Designing a minibinder against a TOBE domain-containing protein from Flavobacteriaceae

Target sequence: MNRLKGHIREIEVAGNLSRVTVELPTGIRVNAIVIETPETASYLELNRTIHVLFKETEVILAKDPQVSISLNNRISGEITSLKTGSLFCEVALQTSAGAIQALIGKDTLDKWPLKAGETVTAMVKMNEIMLQE

Starting binder sequence: MIEEYIEEIEEKLIEVAKNHLGEEIESLVDYEIEEDEEFYTVYVRFKKKDGGYILFKVRSYIDKKGKVIVNSLNFEIIN

Folding the sequences together gives this model.
Amino acid sequence: MNRLKGHIREIEVAGNLSRVTVELPTGIRVNAIVIETPETASYLELNRTIHVLFKETEVILAKDPQVSISLNNRISGEITSLKTGSLFCEVALQTSAGAIQALIGKDTLDKWPLKAGETVTAMVKMNEIMLQE
Amino acid sequence: MIEEYIEEIEEKLIEVAKNHLGEEIESLVDYEIEEDEEFYTVYVRFKKKDGGYILFKVRSYIDKKGKVIVNSLNFEIIN
Repeated sequence: MNRLKGHIREIEVAGNLSRVTVELPTGIRVNAIVIETPETASYLELNRTIHVLFKETEVILAKDPQVSISLNNRISGEITSLKTGSLFCEVALQTSAGAIQALIGKDTLDKWPLKAGETVTAMVKMNEIMLQE
Repeated sequence: MIEEYIEEIEEKLIEVAKNHLGEEIESLVDYEIEEDEEFYTVYVRFKKKDGGYILFKVRSYIDKKGKVIVNSLNFEIIN
């Protein structure tokens, strides 16, 4: 489980859904969709300290931070380690917002090699983000 | 336990289906709860009024005040 600390900066309410913008160090912004509103969850208020949680299996890695895809949560960092199993590789990143883990298919690395010291961008869909006090 | 909050989660998801997905719900078919490190994964299957099903997958936890928080929205519409 990835866990990054930030502050709520925007809340856009639509029915019983909210799009929440969290600001991480150093000004990185992440959007989440929650099935809550400020009326249903008291933590949904501006400037509240909040944790952003997402699973390693939901992280997409890109070498080009500007790749033209619809993912809007993008956090760049440096690979610190790779732990390769038979089917999967665990990639550890250090970012300005904290450490991120990603789990990718081992077969991906045969065609798209990674190494420690490279800069990559972690991407996650906003519906896969959890917000927790 | 999260089971005590299933009706509240159901009500929230019926509203999501109607207001954001354009789907009218006939009935709850079943649900399943998986406990994870810091949250529950809740699967909820509804029967749609126009036939078929909608399966929701959400992530939930109980906050410090004993209130259920529902986030991480996923769904599949089956006609």

Every structure and effect described here comes from computational prediction, not measurement.

1. In the starting binder, K12 forms a salt bridge with target E36, Y61 hydrogen-bonds to the target's L131 backbone, and I69 and L73 rest against target Y43 and I35, respectively. Is K12->R + Y61->F + I69->L + L73->F likely to make the binder stickier? No, it is predicted to be less sticky, so the starting design remains the current lead. F73 reaches target I33 as well as I35, but R12 loses the salt bridge and F61 lacks the hydroxyl for its hydrogen bond. Those polar losses may outweigh the added packing.

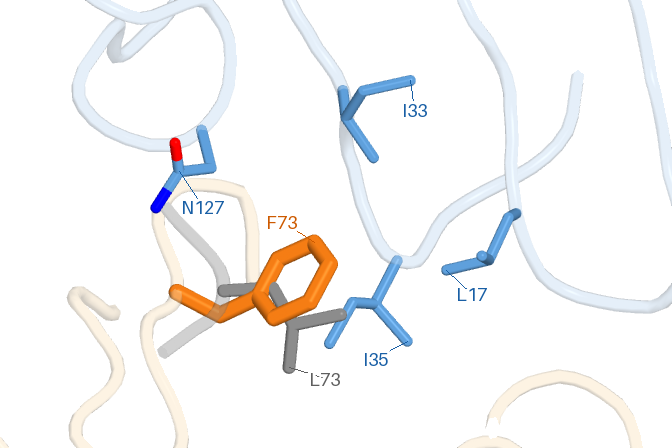
Binder L73->F is shown near target I33, I35 and N127, with the old side chain gray, the new one orange and target residues blue. Dashes in these pictures mark polar contacts in a single prediction; only those that persist from model to model count as bonds in the text.

2. Binder D36 pairs with target K55, while R59 holds a like charge near that lysine. I69 touches target Y43, and S72 bonds to the target's N127 backbone. How does D36->E + R59->Y + I69->Y + S72->G affect the thermodynamic favourability of binding? It is predicted to go up, and this becomes the current lead. Binder E36 keeps the salt bridge, Y59 hydrogen-bonds to target E128, Y69 spreads across target E36, A41 and Y43, and G72 pairs backbone to backbone with target I33. Less repulsion and a broader fit could both contribute.

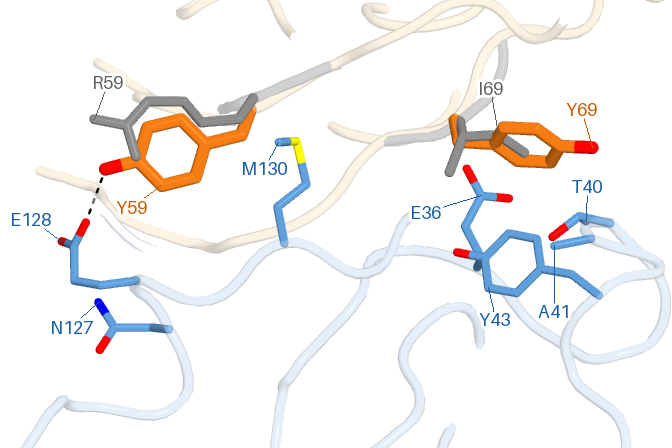
Binder R59->Y + I69->Y is shown with target E36, A41, Y43, E128 and M130.

3. Binder loop residue E37 has no lasting target contact, and strand residue V68 only grazes target E36. Does E37->I + V68->K weaken or strengthen binding? It weakens predicted binding and is dropped. Neither new side chain finds a partner, and binder Y61 loses its bond to target L131. The local contacts offer no clear explanation.

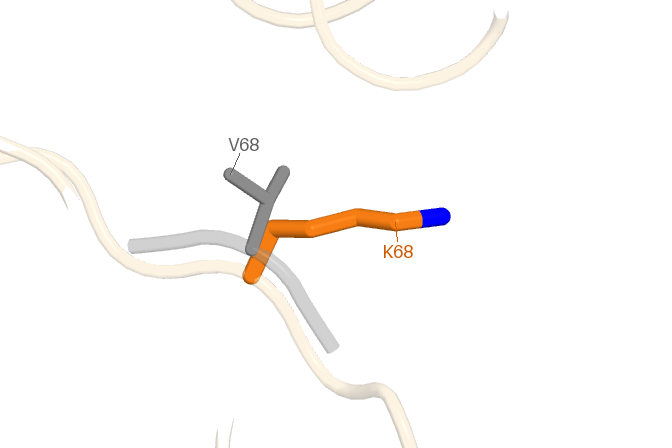
Binder V68->K is shown with no target residue near enough to draw.

4. On the binder's first helix, E15 lies against target N16 and V16 against target I35. Is E15->V + V16->Q likely to make the binder stickier? No, it is predicted to be far less sticky, and the current lead stands. V15 still touches target N16, but Q16 moves from target I35 to L17. A polar amide may suit this greasy patch poorly, though either substitution could be responsible.

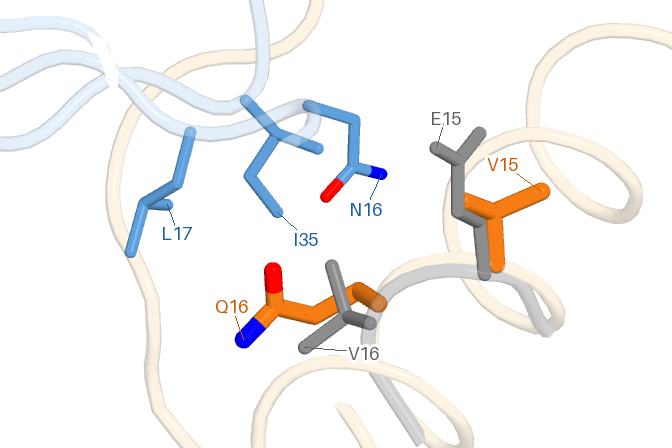
Binder E15->V + V16->Q is shown beside target N16, L17 and I35.

5. Binder K12 pairs with target E36, E15 touches target N16, K67 bonds to the target's T40 backbone, and V68 brushes target E36. How does K12->P + E15->G + K67->V + V68->A affect the favourability of binding? Computed favourability goes down, so the set is discarded. The salt bridge and the bond to target T40 disappear, and G15 hardly reaches target N16. Proline and glycine may also destabilize the binder's helix.

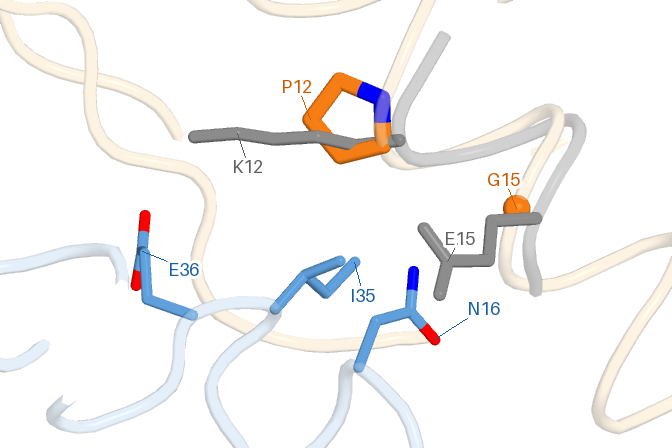
Binder K12->P + E15->G is shown with target N16, I35 and E36.

6. Binder H20, on the helix, bonds to the target's A14 backbone and nestles against target A14 and L17, while Y59 contacts target E128 and M130. Does H20->N + Y59->K weaken or strengthen binding? Modelled binding weakens, and neither substitution is kept. N20 adds a bond to the target's N16 backbone but gives up packing against A14, while K59 forms a salt bridge with target E128. Losing the histidine ring's fit may cost more than the new bonds return.

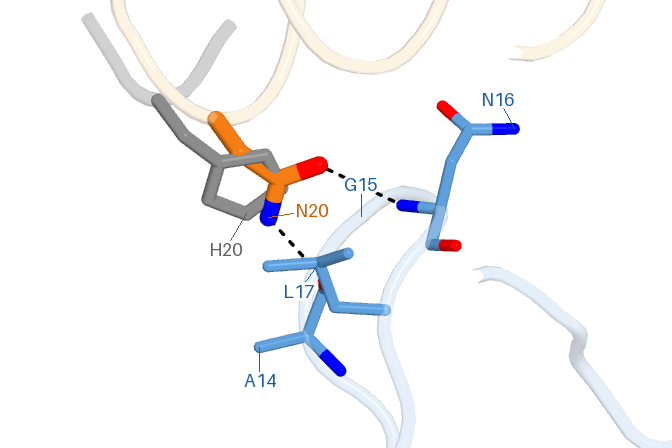
Binder H20->N is shown against target A14, G15, N16 and L17.

7. Binder E15 touches target N16, and Y59 hydrogen-bonds to target E128. Is E15->K + Y59->K likely to make the binder stickier? No, predicted stickiness is about unchanged, and the current lead stays. K15 keeps its contact, while K59 pairs with target E58 and E128 and still lies against target M130. Lysine thus seems tolerable at binder position 59, which points toward H20->N as the liability in round 6.

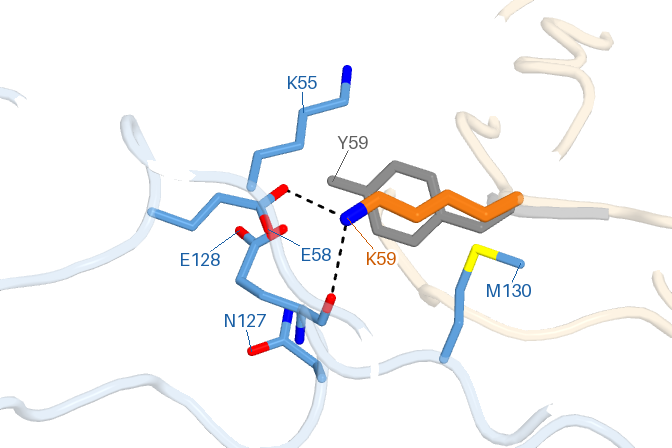
Binder Y59->K is shown among target K55, E58, E128 and M130.

8. Binder loop residue F39 covers target M1, K55 and M130, while strand residue N71 touches target V34 and M130 and bonds to the L131 backbone. How does F39->V + N71->W affect the thermodynamic favourability of binding? It is expected to fall, and the pair is set aside. W71 adds a hydrogen bond to target Y43, but V39 retains only target M130, and binder E38 and Y61 lose hydrogen bonds. The smaller loop residue may cover too little, or the bulky tryptophan may displace its neighbours.

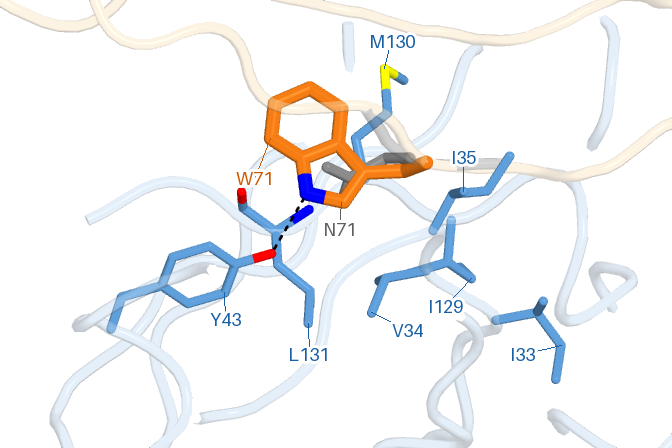
Binder N71->W is shown with target V34, Y43, M130 and L131.

9. Binder V68 skims target E36, while V70 sits against target I35 and uses its backbone to bond with target I35 and E36. Does V68->L + V70->I weaken or strengthen binding? It is predicted to weaken it, so both valines stay. I70 keeps the same contacts, but binder Y69 leaves target E36 and L73 loses its backbone pairing with target N127. Extra bulk may nudge this binder strand out of position.

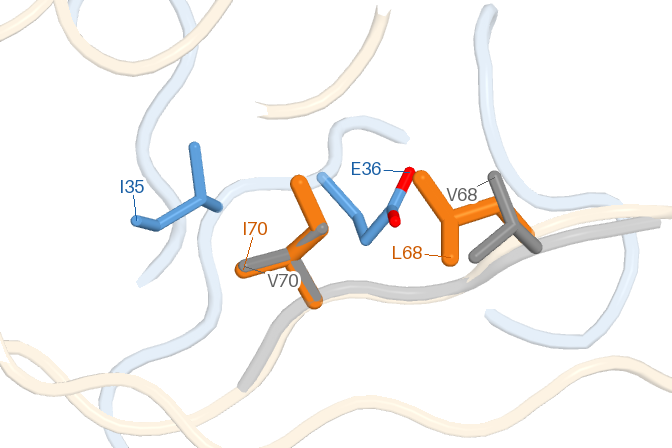
Binder V68->L + V70->I is shown next to target I35 and E36.

10. Binder K12 and E36 form salt bridges with target E36 and K55, respectively. L13 grazes target I35, and the L73 backbone bonds to target N127. Is K12->A + L13->K + E36->K + L73->F likely to make the binder stickier? No, it is predicted to be far less sticky and is rejected. The binder cannot be placed reliably, so its new contacts are unknown. Removing the binder's partners for two salt bridges, one by charge reversal, is a plausible cause.

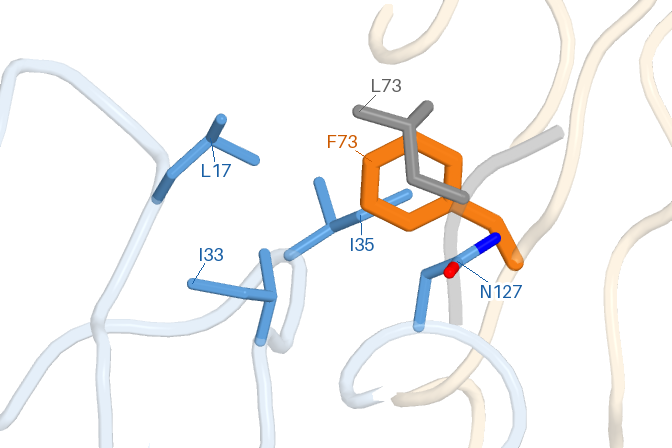
Binder L73->F is shown with target L17, I33, I35 and N127.

11. Binder V16 touches target I35, while E38 pairs with target R3, leans on target L53 and bonds through its backbone to target Q132. How does V16->L + E38->T affect the favourability of binding? It is essentially unaffected in the prediction, and the current lead is retained. L16 spans target L17 and I35, and T38 trades the R3 and L53 contacts for another bond to target Q132. Gains and losses may cancel, and that salt bridge appears dispensable.

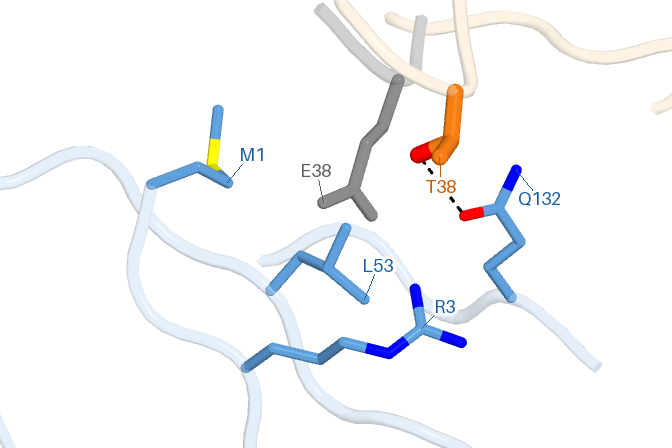
Binder E38->T is shown near target M1, R3, L53 and Q132.

12. Binder V16 rests on target I35, and binder E36 pairs with target K55. Does V16->H + E36->D weaken or strengthen binding? Computed binding weakens, and the pair is dropped. H16 shifts to target L17, while the shorter D36 loses the salt bridge. The resemblance to round 4 suggests that binder position 16 prefers a nonpolar side chain, though neither round isolates it.

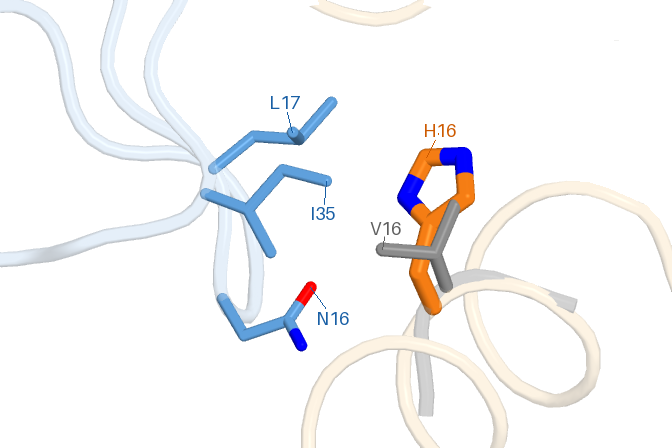
Binder V16->H is shown beside target N16, L17 and I35.

13. Binder V16 meets target I35, and loop residue L73 makes backbone bonds to target N127. Is V16->F + L73->A likely to make the binder stickier? No, it is expected to be about as sticky, so the current lead holds. F16 covers target L17 and I35. A73 makes only glancing contacts, but binder N74 gains a bond to the target's N127 backbone. These gains may compensate for the loosened loop.

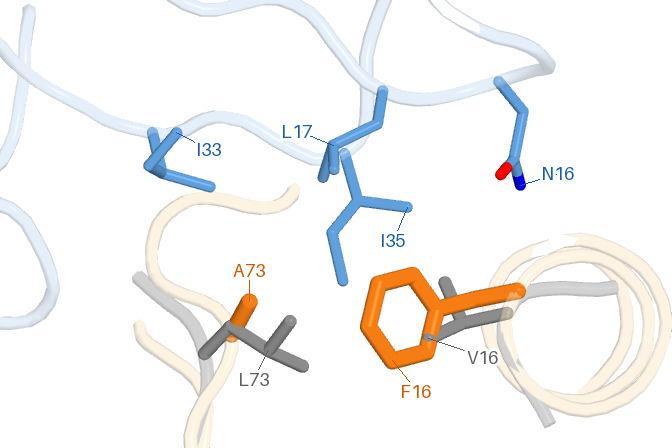
Binder V16->F + L73->A is shown with target N16, L17, I33 and I35.

14. Binder V58 scarcely reaches target I35, while Y69 lies across target E36, A41 and Y43. How does V58->W + Y69->L affect the thermodynamic favourability of binding? Predicted favourability drops sharply, and both substitutions are discarded. No dependable bound arrangement emerges, so contacts cannot explain the result. Tryptophan might overcrowd its site, while leucine offers less surface than tyrosine.

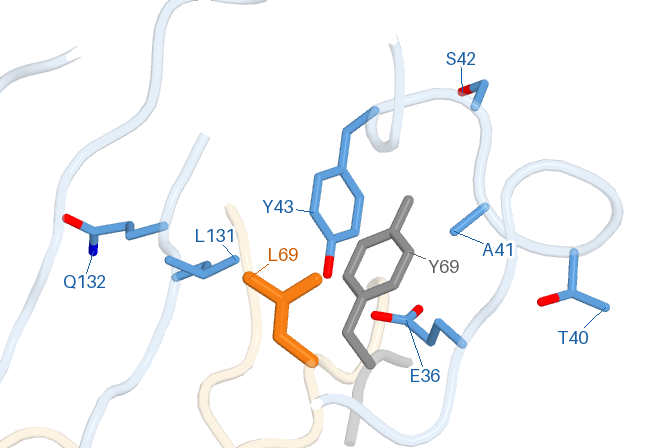
Binder Y69->L is shown near target E36, A41, S42 and Y43.

15. Binder strand residue D63 has no persistent target contact, while N71 touches target V34 and M130 and bonds to the L131 backbone. Does D63->N + N71->S weaken or strengthen binding? It strengthens predicted binding, and this design becomes the current lead. N63 hydrogen-bonds to target E133, and binder Y61 switches its bonding from target L131 to E133. S71 keeps the contacts with target M130 and L131. Replacing an acid with a neutral amide probably eases the approach to the target's glutamate, although serine may contribute too.

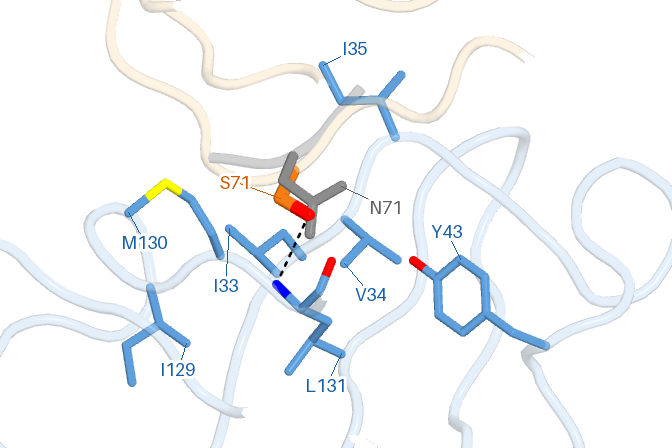
Binder N71->S is shown with target V34, M130 and L131.

16. Binder K12 pairs with target E36, and Y59 bonds to target E128 while lying against target M130. Is K12->M + Y59->L likely to make the binder stickier? No, it is modelled as less sticky, and the current lead stands. M12 touches target I35 and L59 retains target M130, but the salt bridge and the bond to target E128 vanish. Nonpolar packing seems a poor replacement for partners to these two acids.

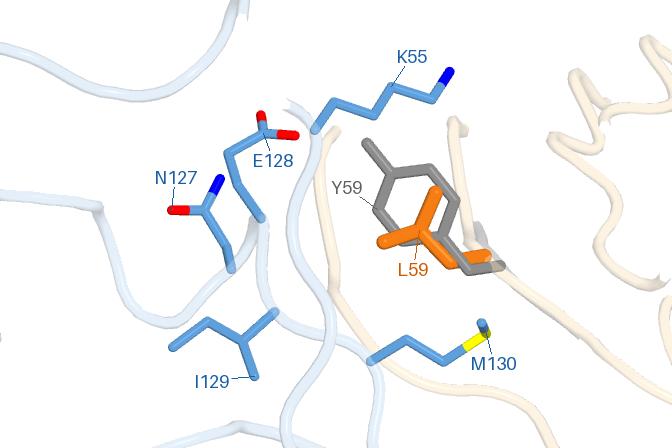
Binder Y59->L is shown among target K55, E128 and M130.

17. Binder H20 fits against target A14 and L17, and F39 against target M1, K55 and M130. How does H20->N + F39->E affect the favourability of binding? It goes down in the prediction, so neither substitution is adopted. N20 again loses packing against target A14. E39 pairs with target R3 but leaves target M1 and K55, and binder E36 loses its salt bridge. Together with rounds 6 and 8, this suggests that rings suit both binder positions.

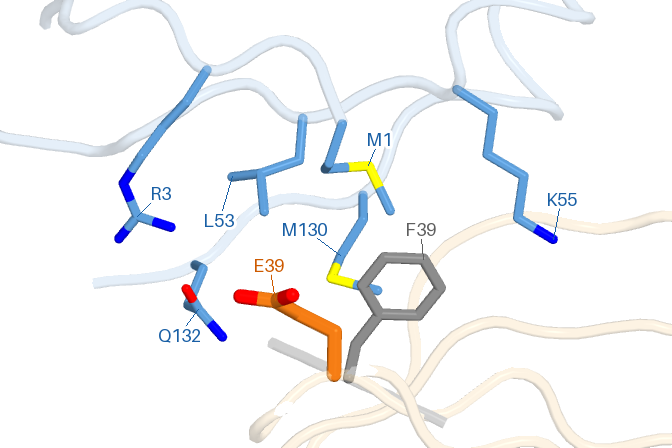
Binder F39->E is shown near target M1, R3, L53, K55 and M130.

18. In the binder's loop, E38 contacts target R3, L53 and Q132, and F39 covers target M1, K55 and M130. Does E38->G + F39->Y weaken or strengthen binding? Binding is predicted to strengthen, making this the current lead. G38 keeps the backbone bond to target Q132, and Y39 stays on target M1 and M130, yet the loop's salt bridges to target R3 and K55 are gone. The contacts do not explain the gain, though glycine may let the loop settle with less strain.

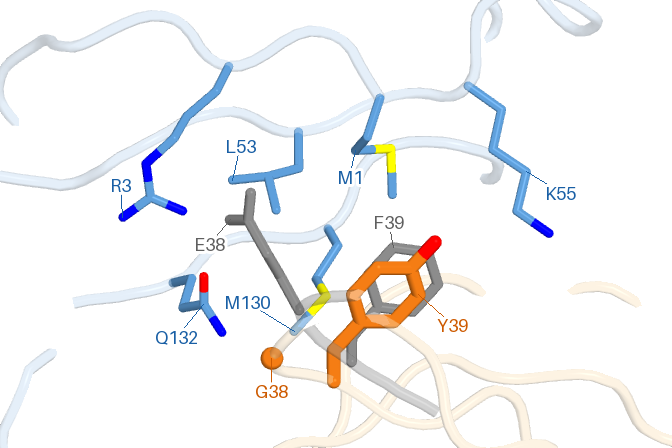
Binder E38->G + F39->Y is shown with target M1, R3, M130 and Q132.

19. Binder K12 pairs with target E36, E15 touches target N16, and binder E36 now only brushes target K55. Y69 covers target E36, A41 and Y43 and bonds to target S42. Is K12->R + E15->D + E36->P + Y69->R likely to make the binder stickier? No, it is predicted to be less sticky, and the current lead is kept. R12 preserves the salt bridge, D15 keeps its contact, and P36 has no stable partner. R69 gains a salt bridge with target E133 but loses the bond to target S42, and binder V16 leaves target I35. Those losses or a stiffer loop may be responsible.

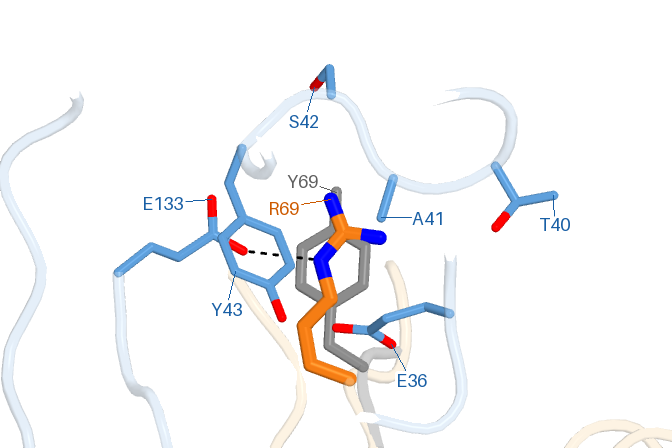
Binder Y69->R is shown beside target E36, A41, S42, Y43 and E133.

The best design overall comes from round 18 and also carries the substitutions of rounds 2 and 15. It is predicted to bind far better than the starting design, with a confidently modelled interface.

Final binder sequence: MIEEYIEEIEEKLIEVAKNHLGEEIESLVDYEIEEEEGYYTVYVRFKKKDGGYILFKVYSYINKKGKVYVSGLNFEIIN

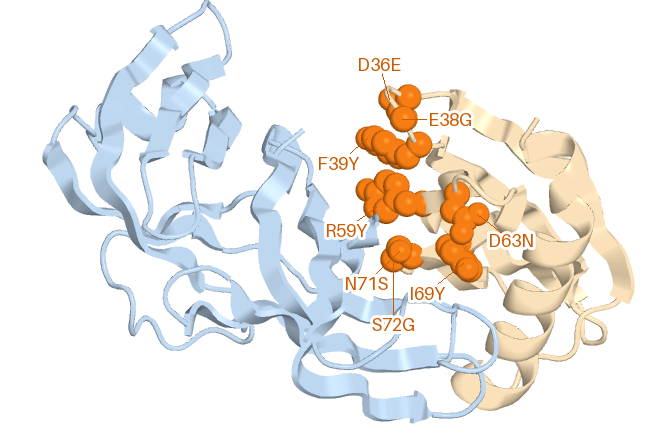
The whole final complex is shown with the target pale blue, the binder pale orange and side chains that differ from the start as orange spheres.

The predictions favor a binder anchored by backbone hydrogen bonds, from V70 to target I35 and E36, from G72 to target I33, and from L73 to target N127. Around these, they favor aromatic side chains that combine packing with hydrogen bonding: Y59 at target E128 and M130, Y61 at target Q132 and E133, and Y69 at target S42 and Y43. Lysine also appears acceptable at binder position 59. Neutral polar N63 suits target E133, small S71 suffices beside target M130 and L131, and binder K57 and N74 provide further partners for target E128. In the loop, the favored pair is a flexible G38 and an aromatic Y39 over target M1 and M130.

On the binder's helix, the predictions favor K12 opposite target E36, a nonpolar residue at position 16 against target L17 and I35, and H20 against target A14. They disfavor designs with polar residues at binder position 16, helix breakers at 12 and 15, extra bulk at 58, 68, 70 or 71, or like charges facing target K55 and E133. An added salt bridge is no guarantee of better predicted binding. Because every round changes several residues together, these preferences remain inferences from combinations.